Client: What surface of the Blochmannia sulfurtransferase does this nanobody cover? These are the sequences I'm starting from.
Target, possibly one domain of the full protein: MNQDKTNIITDLNGYLINTQDWNEKIAIKLAQSEGIILNSIHWKIIYFVRMFYQEYSMFPKIQTLINIIATQHNQKKGNSRYLIQLFPKKSVAQQIAKIAGLPKPKKCL
Starting nanobody, the first working design: EVQLVESGGGVVQPGGSLRLSCVASRIIRRLNMIAWYRQTPGNQRDWLATISRRGNKQYADSVKGRFTVSRDNAKNTVYLQMNSLRPEDTALYYCRDLFHDYWGQGTLVTVSS

Computed backbone of the complex, before any changes:
């Protein structure tokens, strides 16, 4: 019943094993497994975190992501609220990393 | 500490072009991943473009095709080339170091006839 998911090589926690295999079709399938239908704002975030990881081998600060997608509604007290609406599960950073085909973010620093 | 200085702002007619520069202090270190933003009075800063150290680029839909970001690593400088300028492009323009989360002081662009 879930044989379509065997075509994507992930670890037990859903992270893509080989980041170089990532493409937009794989991202869509990874997002679907997270309950997300990707829109243009999701893609902006996904490509940004992939570009940042290529440069620094690390996940960007959440505040940087908020500022990239900044809207007038989220600038002050609800800066993370819109990001949570886009990526609603327990850890926004982990959910983004999974869909972007990146390793699990380190919590420290 | 990285310190950023924007320059190249000014007054330009609609349809004109302007090139902004973002320079890091020579005594601090080389430029990292740099983004350009702009701000009109009473509004938040809007993201426009990002350029990685390797030269990979990303643009906001509102400026794609009119604005080009580029970099010259030998001069420790990032540029924003703005073409086909419109009155609504009038704003204070900032560059930002996305790794250290530093901002420049801004350079004013006024597009008026």
């Amino acid at each position: 019943m879930n044989q379509d998911k065997t075509n994507i090589i992930t670890d037990l926690n859903g992270y893509l094993i080989n980041t170089q295999d990532w493409n937009e079709k794989i991202a869509i399938k990874l997002a679907q497994s997270e309950g997300i239908i990707l829109n243009s704002i999701h893609w902006k975030i996904i490509y940004f975190v992939r570009m940042f990881y290529q440069e620094y081998s690390m996940f960007p600060k959440i505040q940087t992501l908020i500022n990239i997608i900044a809207t007038q509604h989220n600038q002050k007290k609800g800066n993370s609220r819109y990001l949570i609406q886009l990526f609603p599960k327990k850890s926004v950073a982990q959910q983004i990393a999974k869909i972007a085909g990146l390793p699990k973010p380190k919590k420290c620093l | 500490e990285v310190q950023l200085v924007e320059s190249g702002g000014g007054v330009v007619q609609p349809g004109g072009s302007l090139r902004l520069s973002c320079v890091a202090s020579r005594i601090i270190r080389r430029l990292n991943m740099i983004a350009w933003y702009r701000q009109t009075p009473g509004n938040q800063r809007d993201w426009l473009a990002t350029i990685s150290r390797r030269g990979n680029k990303q643009y906001a839909d509102s400026v794609k095709g009119r604005f080009t970001v580029s970099r010259d690593n030998a001069k420790n400088t990032v540029y924003l080339q703005m073409n086909s300028l419109r009155p609504e492009d009038t704003a204070l323009y900032y560059c930002r170091d996305l790794f250290h989360d530093y901002w420049g002081q801004g350079t004013l662009v006024t597009v008026s006839s």

Consultant: Mostly two helices of the target. The first, around Lys44 to Tyr56, offers a greasy patch of Phe48, Met51 and Phe52, with acidic Glu55 and aromatic Tyr56 at one end. The second, around Thr64 to Gln72, is more polar, and nearby loops add Met58, Lys61 and the stretch from Gln75 to Gly78. The nanobody meets this surface with its three binding loops, CDR1 to CDR3, and some of its framework. Residues are numbered sequentially along each chain, not by an antibody scheme. Everything here, structures and outcomes alike, is computed by a prediction model rather than measured, and real binding may differ.

Client: Is methionine 33 to phenylalanine, together with phenylalanine 99 to arginine, a gain-of-affinity variant?

Consultant: No, predicted affinity falls, and the working design stays as it is. In CDR1, the binder's Met33 lies against the target's Phe48, Met51, Phe52, Glu55 and Tyr56, and its backbone hydrogen-bonds to Tyr56. In CDR3, the binder's Phe99 rests on Tyr56 and Met58. With both changes, the model finds no dependable placement. Rigid phenylalanine may fit less well than flexible methionine, but the pair can't be separated.

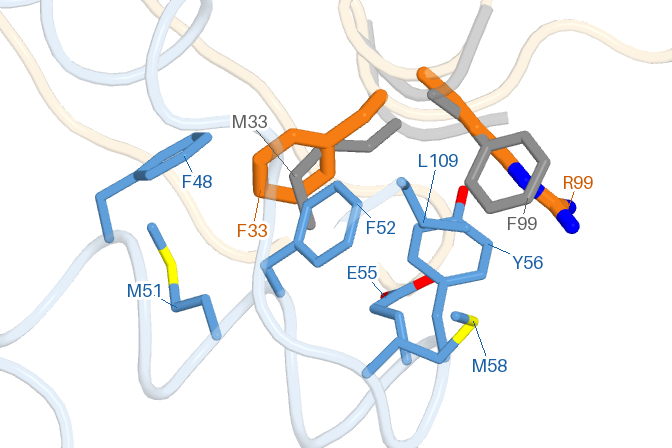
Methionine 33 to phenylalanine and phenylalanine 99 to arginine, with the old side chains in gray, the new in orange and target residues such as Met51, Tyr56 and Met58 in blue. Here and below, any dashes link polar atoms that lie close in one sampled model; the text goes by what most predictions agree on, which may be fewer bonds.

Client: If I tried phenylalanine 99 to valine with aspartate 101 to glutamate, what outcome for binding would you anticipate?

Consultant: A predicted decline, so neither change is kept. Phe99 covers the target's Tyr56 and Met58, while the binder's Asp101, also in CDR3, has no steady contact with the target. The variant's position can't be modelled with confidence. Valine is much smaller than phenylalanine and may cover less of that surface, though the glutamate could also play a part.

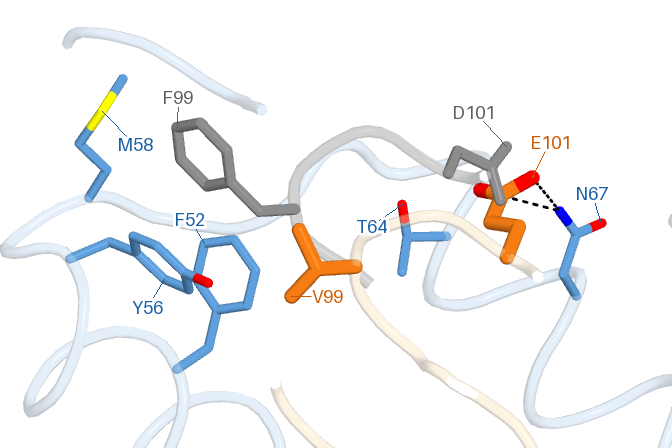
Phenylalanine 99 to valine and aspartate 101 to glutamate, near the target's Tyr56, Met58 and Thr64.

Client: I only have budget for variants that improve binding. Does arginine 54 to lysine with leucine 98 to isoleucine qualify?

Consultant: It doesn't; predicted binding goes down, and the working design is unchanged. The binder's Arg54, in CDR2, forms a salt bridge with the target's Glu55 and also hydrogen-bonds to it through its backbone. Leu98, in CDR3, sits on Phe48. The model can't settle how the variant would dock. Lysine keeps the positive charge and isoleucine stays greasy, so the contacts don't explain the loss.

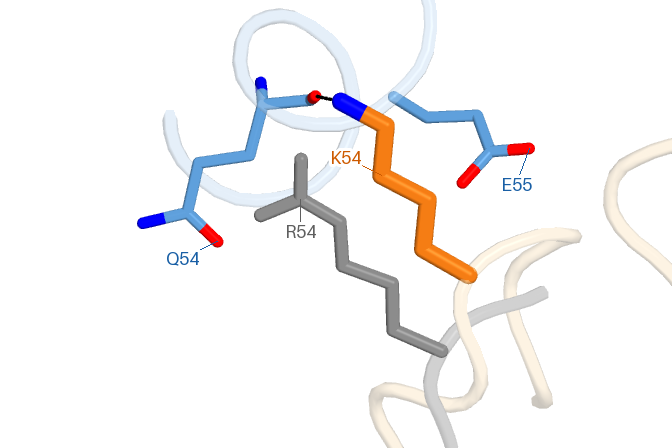
Arginine 54 to lysine, beside the target's Gln54 and Glu55.

Client: Is arginine 54 to leucine a gain-of-affinity substitution?

Consultant: No, it reduces predicted affinity, and Arg54 stays. This change stands alone, so the loss belongs to it. The arginine pairs its positive charge with the target's acidic Glu55, and the variant yields no reliable complex to compare. Leucine has no charge to offer Glu55, which is the likely problem.

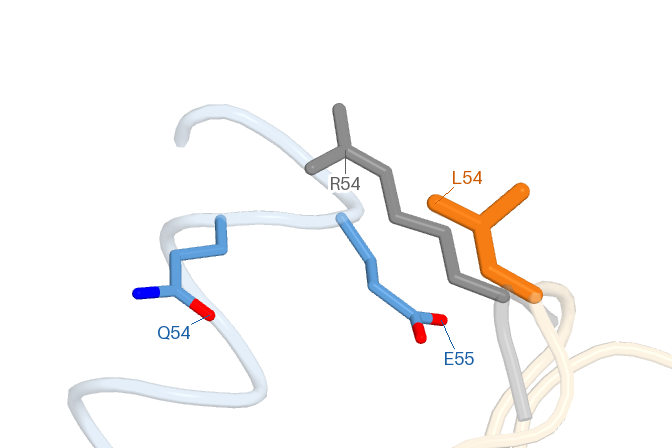
Arginine 54 to leucine, beside the target's Gln54 and Glu55.

Client: If I tried leucine 98 to tryptophan, what would you anticipate?

Consultant: A decline in predicted binding; leucine is retained. Leu98 makes a compact, greasy contact with the target's Phe48. With tryptophan there, the model loses its grip on how the two proteins meet. Tryptophan is also greasy but far larger, so crowding is a reasonable suspicion.

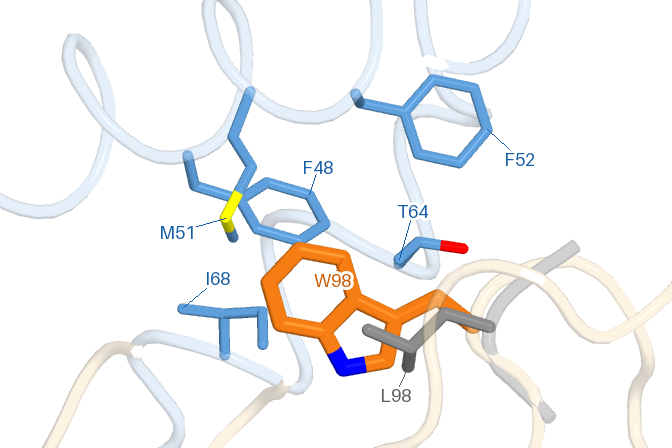
Leucine 98 to tryptophan, with the variant laid onto the earlier design's pose, near the target's Phe48, Phe52 and Thr64.

Client: Does methionine 33 to tryptophan qualify for my budget?

Consultant: It doesn't; predicted binding goes down, and Met33 remains. That methionine touches five target residues, Phe48, Met51, Phe52, Glu55 and Tyr56, and adds a backbone hydrogen bond to Tyr56. No trustworthy arrangement emerges for the tryptophan variant. The larger, rigid ring system probably doesn't fit where methionine does.

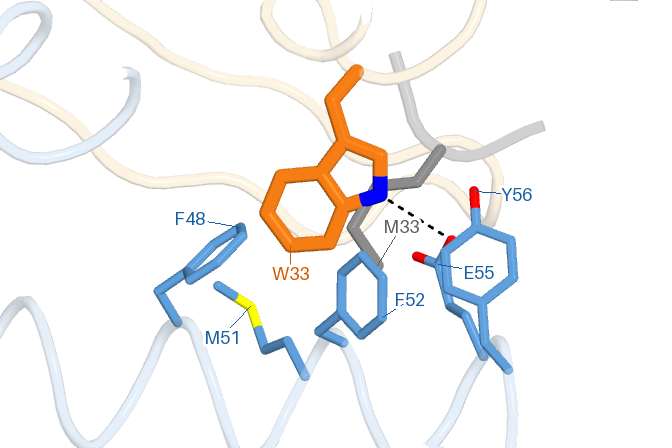
Methionine 33 to tryptophan, among the target's Phe48, Met51, Phe52, Glu55 and Tyr56.

Client: Is phenylalanine 99 to lysine a gain-of-affinity substitution?

Consultant: Yes, predicted affinity improves, and Lys99 enters the working design. Phe99 rested on the target's Tyr56 and Met58; Lys99 keeps only Tyr56. Elsewhere, the binder's Tyr37 gains contact with Asn67, while its Gln44 leaves Gln75. Lysine's long carbon chain can still lie against Tyr56, but the contacts don't account for the gain.

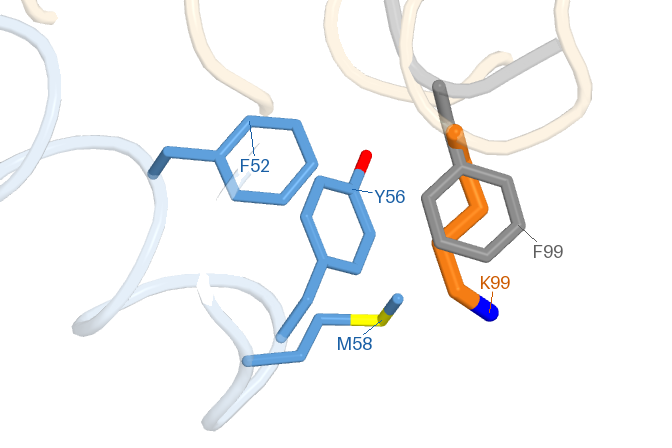
Phenylalanine 99 to lysine, near the target's Phe52, Tyr56 and Met58.

Client: If I tried leucine 98 to asparagine with aspartate 101 to glutamate, what outcome would you anticipate?

Consultant: A large predicted decline, so both changes are dropped. Leu98 sits on the target's Phe48, and Asp101 now makes only marginal contact with Lys61. The model can't place the variant reliably. Glutamate keeps the negative charge, whereas asparagine puts a polar group against greasy Phe48. That mismatch may matter most, though the pair doesn't prove it.

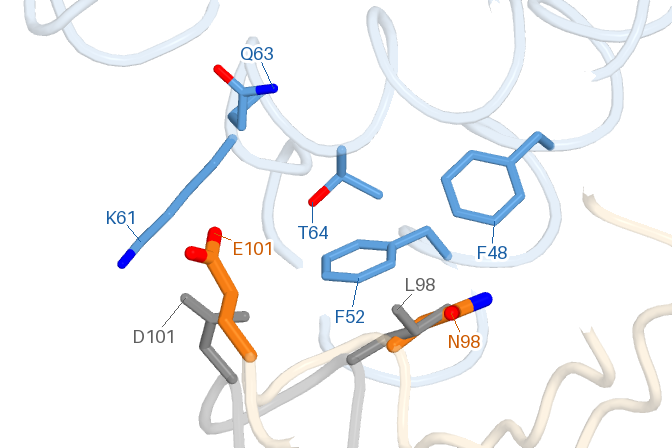
Leucine 98 to asparagine and aspartate 101 to glutamate, near the target's Phe48, Lys61 and Thr64.

Client: Does methionine 33 to phenylalanine with glutamine 58 to phenylalanine qualify?

Consultant: It doesn't; predicted binding drops sharply, and the working design stands. Met33 lies against the target's Met51, Phe52, Glu55 and Tyr56, with its backbone hydrogen bond to Tyr56. The binder's Gln58, in CDR2, uses its side chain to hydrogen-bond to the backbone of Lys44. Nothing dependable replaces these contacts in the model. Two bulky rings may crowd the interface, but the blame can't be divided.

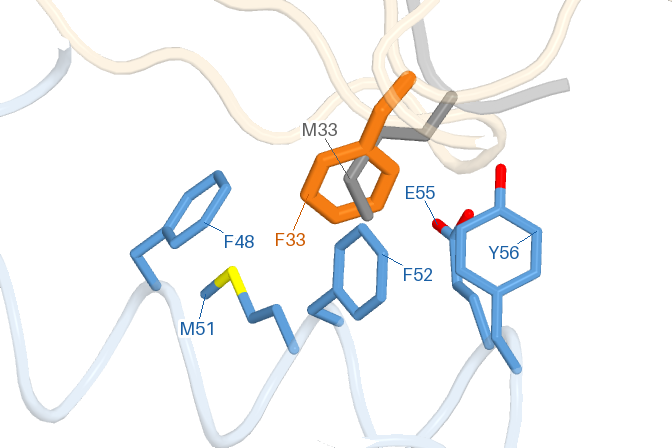
Methionine 33 to phenylalanine, among the target's Phe48, Met51, Phe52, Glu55 and Tyr56.

Client: Is glutamine 58 to methionine with leucine 98 to methionine a gain-of-affinity variant?

Consultant: Yes, predicted affinity improves, and both methionines join the working design. Met58 gives up glutamine's hydrogen bond to Lys44 but gains contact with the target's Lys44, Tyr47, Phe48 and Met51. Met98 stays on Phe48. Around them, Met33 regains Phe48, Gln44 reaches Lys77 and the binder's Trp47 meets Thr71, while Tyr37 loses Asn67. Greasy methionine at 58 suits that patch and may drive the gain, though the changes came together.

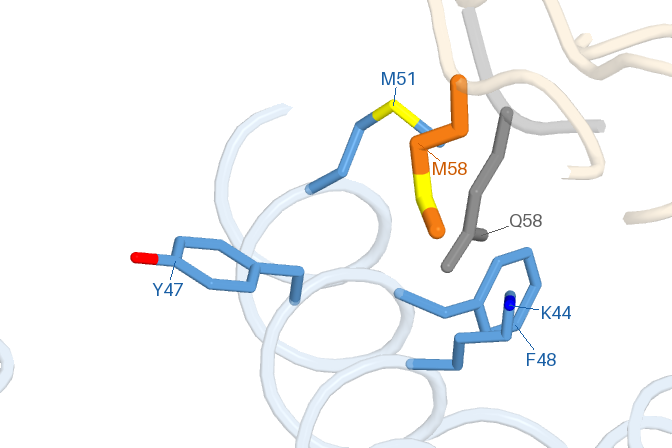
Glutamine 58 to methionine, near the target's Lys44, Tyr47, Phe48 and Met51.

Client: If I tried asparagine 56 to valine, what outcome for binding would you anticipate?

Consultant: Essentially no change in predicted binding, so Asn56 stays. This CDR2 residue rests on the target's Met51, and valine does the same. The binder's Asn43 also picks up Gln75, with no visible benefit. Both side chains are modest in size, and keeping the Met51 contact may be enough here.

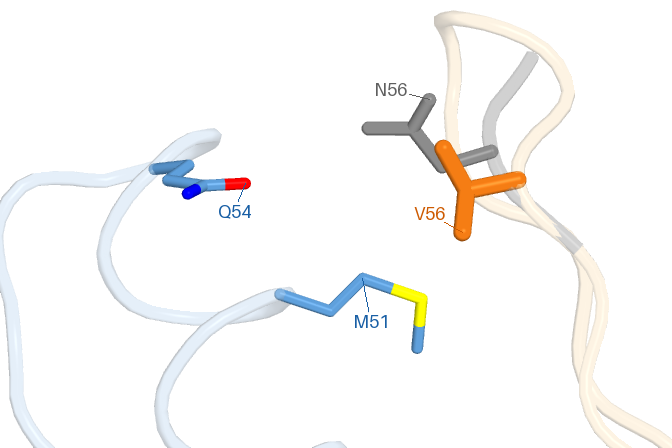
Asparagine 56 to valine, near the target's Met51 and Gln54.

Client: Does asparagine 32 to arginine qualify?

Consultant: It qualifies; predicted binding goes up, and Arg32 is carried forward. Asn32, in CDR1, packed against the target's Tyr56 and hydrogen-bonded to it. Arg32 still touches Tyr56 but adds Glu55, through packing, a salt bridge and a hydrogen bond to its backbone. Elsewhere, Trp47 trades Thr71 for Lys44, the binder's Arg96 hydrogen-bonds to Thr64, and Lys99 reaches Met58. The broader contact probably helps, but how much the charge contributes is unclear.

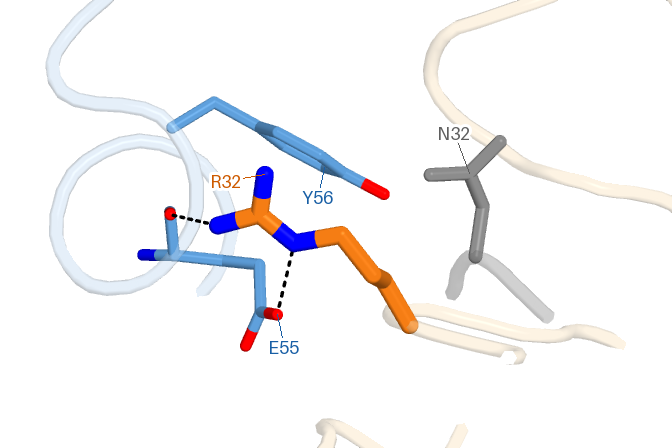
Asparagine 32 to arginine, beside the target's Glu55 and Tyr56.

Client: Is arginine 32 to valine a gain-of-affinity substitution?

Consultant: No, predicted affinity is unchanged, and Arg32 stays. Valine still packs on the target's Glu55 and Tyr56 but loses the salt bridge and hydrogen bond. Met33 also leaves Glu55, Arg96 loses Thr64 and Lys99 loses Met58. In return, the binder's Ser52 packs on and hydrogen-bonds to Glu55, and Arg54 hydrogen-bonds to the backbone of Gln54. These gains may offset the losses, so a charge at 32 looks useful but not essential.

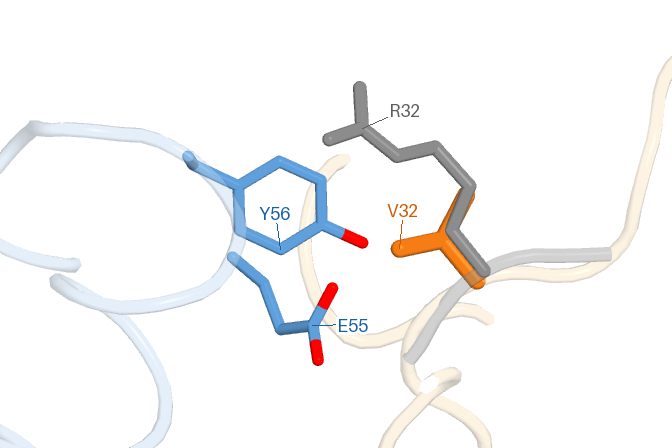
Arginine 32 to valine, beside the target's Glu55 and Tyr56.

Client: If I tried arginine 32 to lysine with aspartate 97 to glycine, what would you anticipate?

Consultant: A predicted decline, so the working design is kept. Lys32 still packs on the target's Glu55 and Tyr56, without arginine's salt bridge or hydrogen bond. The binder's Asp97, in CDR3, only grazed Tyr56, and Gly97 has no steady contact. Arg96 also loses its hydrogen bond to Thr64. Glycine may loosen CDR3, since it is the most flexible residue, but the two changes can't be told apart.

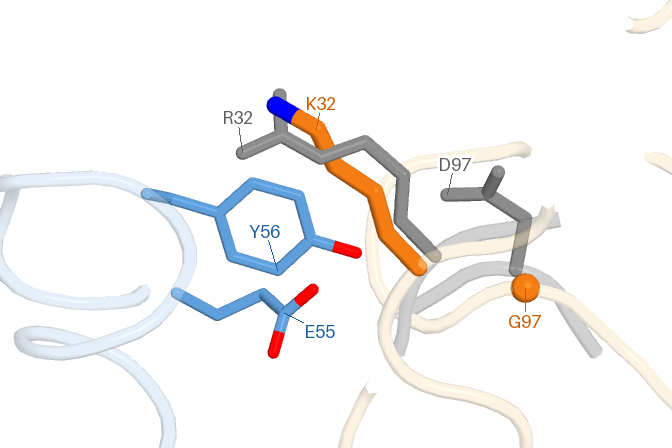
Arginine 32 to lysine and aspartate 97 to glycine, near the target's Glu55 and Tyr56.

Client: Does serine 52 to arginine with methionine 58 to asparagine qualify?

Consultant: It doesn't; predicted binding falls sharply, and neither change is kept. Ser52, in CDR2, merely touched the target's Met51. Arg52 reaches Gln54 and Glu55, with a hydrogen bond to the first and a salt bridge to the second. Meanwhile Asn58 gives up nearly all of Met58's greasy contact, the whole binder shifts, Trp47 loses Lys44 and Ile68, and the binder's Asp46 loses Thr71. The new salt bridge evidently doesn't compensate, though the pair hides which change does the harm.

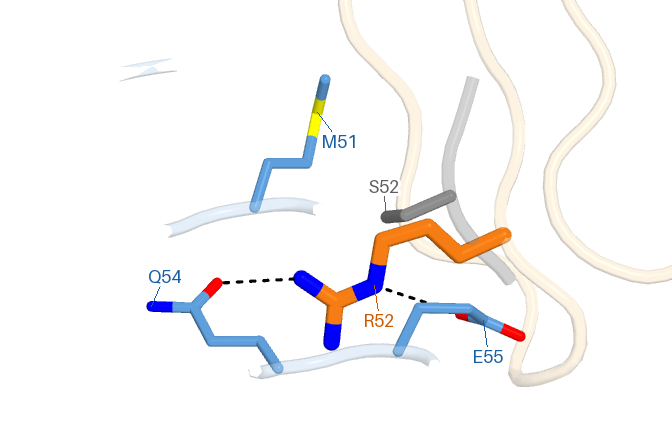
Serine 52 to arginine, near the target's Met51, Gln54 and Glu55.

Client: Is methionine 33 to glutamine a gain-of-affinity substitution?

Consultant: No, it reduces predicted affinity by a wide margin, and Met33 stays. The methionine again spans Phe48, Met51, Phe52, Glu55 and Tyr56 on the target, and the glutamine variant gives no complex the model can stand behind. Glutamine is similar in length but polar, a poor match for so greasy a patch.

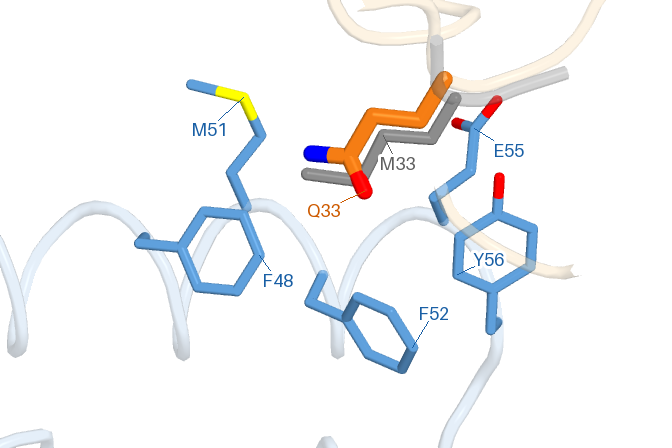
Methionine 33 to glutamine, among the target's Phe48, Met51, Phe52, Glu55 and Tyr56.

Client: If I tried arginine 32 to tyrosine with arginine 53 to tyrosine, what outcome would you anticipate?

Consultant: Essentially no change in predicted binding; both arginines stay. Each had a salt bridge to the target's Glu55, and both are lost. Tyr32 still packs on Tyr56, and Tyr53, in CDR2, keeps the backbone hydrogen bond to Glu55. Met33 adds a backbone hydrogen bond to Glu55, and Trp47 touches Thr71. Those contacts may balance the lost charge pairs.

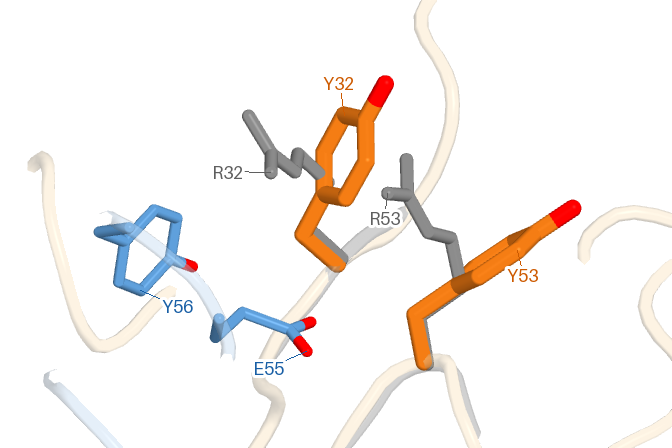
Arginine 32 to tyrosine and arginine 53 to tyrosine, beside the target's Glu55 and Tyr56.

Client: Does serine 52 to glycine qualify?

Consultant: It doesn't; predicted binding is flat, and Ser52 remains. Serine's contact with the target's Met51 shrinks to a graze of Met51 and Glu55, and Trp47 loses Lys44. Serine is small to begin with, so removing its side chain probably costs little.

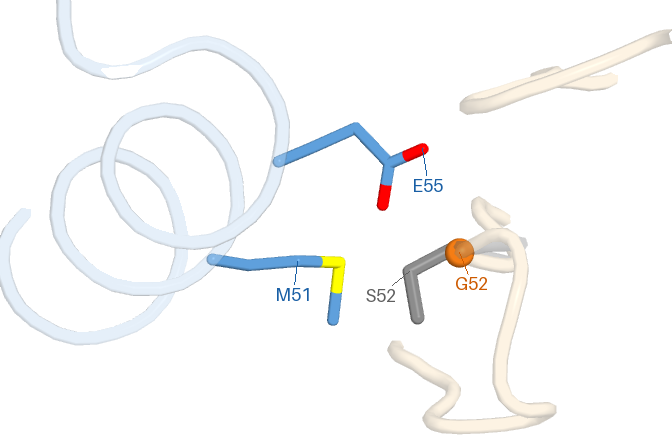
Serine 52 to glycine, near the target's Met51 and Glu55.

Client: Is arginine 53 to serine with methionine 98 to leucine a gain-of-affinity variant?

Consultant: Yes, predicted affinity improves, and both changes are adopted. Ser53 loses arginine's salt bridge to the target's Glu55 but keeps the backbone hydrogen bond and adds one from its side chain. Leu98, the residue originally there, packs on Phe52 as well as Phe48. Trp47 also gains a backbone hydrogen bond to Asn67. The wider greasy contact at 98 may help, but the credit can't be split.

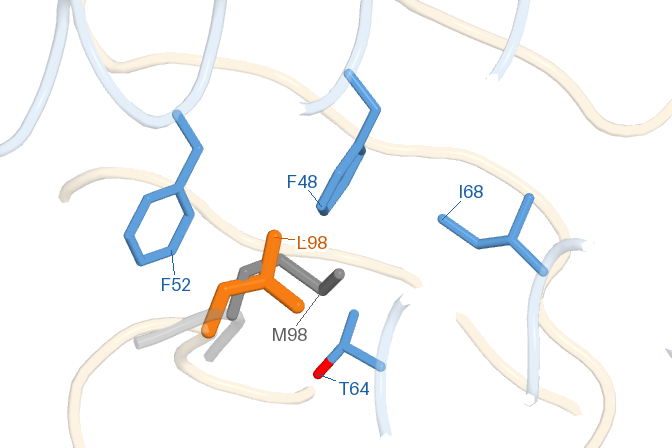
Methionine 98 to leucine, near the target's Phe48, Phe52, Thr64 and Ile68.

Client: So which design comes out best overall?

Consultant: This last working design, predicted to be far better than the start, with a confidently modelled interface. It differs by four changes: asparagine 32 to arginine, arginine 53 to serine, glutamine 58 to methionine and phenylalanine 99 to lysine.
Best design: EVQLVESGGGVVQPGGSLRLSCVASRIIRRLRMIAWYRQTPGNQRDWLATISSRGNKMYADSVKGRFTVSRDNAKNTVYLQMNSLRPEDTALYYCRDLKHDYWGQGTLVTVSS

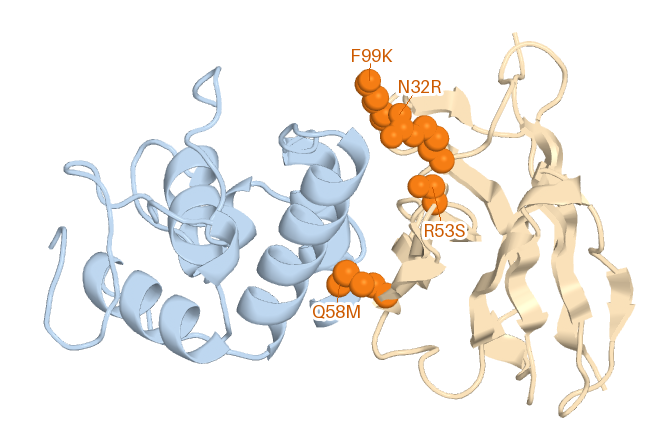
The whole final complex, with the target in pale blue, the binder in pale orange and the side chains that differ from the start as orange spheres.

Client: What does this target want from a binder?

Consultant: The predictions favor a greasy core with polar partners around Glu55. At 33, keep methionine: tryptophan and glutamine each fail alone, and phenylalanine appears only in losing pairs. At 98, use a compact, greasy side chain. Leucine and methionine both feature in improved designs, while tryptophan alone is worse. At 58, methionine looks well suited to Lys44, Tyr47, Phe48 and Met51, though it was only tested alongside other changes.

Near Glu55, arginine at 32 beats asparagine, yet valine does equally well, so contact there seems to matter more than charge alone. Keep arginine at 54, since leucine is worse. Serine at 53 can hydrogen-bond to Glu55, but its benefit isn't isolated. Lysine at 99 is favored over phenylalanine, for reasons the contacts leave open. Positions 52 and 56 tolerate the small changes tried alone, glycine and valine.

Avoid large rings at 33 and 98 and polar side chains at 33, and be wary of them at 98 and 58. Don't count on an extra salt bridge to Glu55 to rescue a design that gives up greasy contact.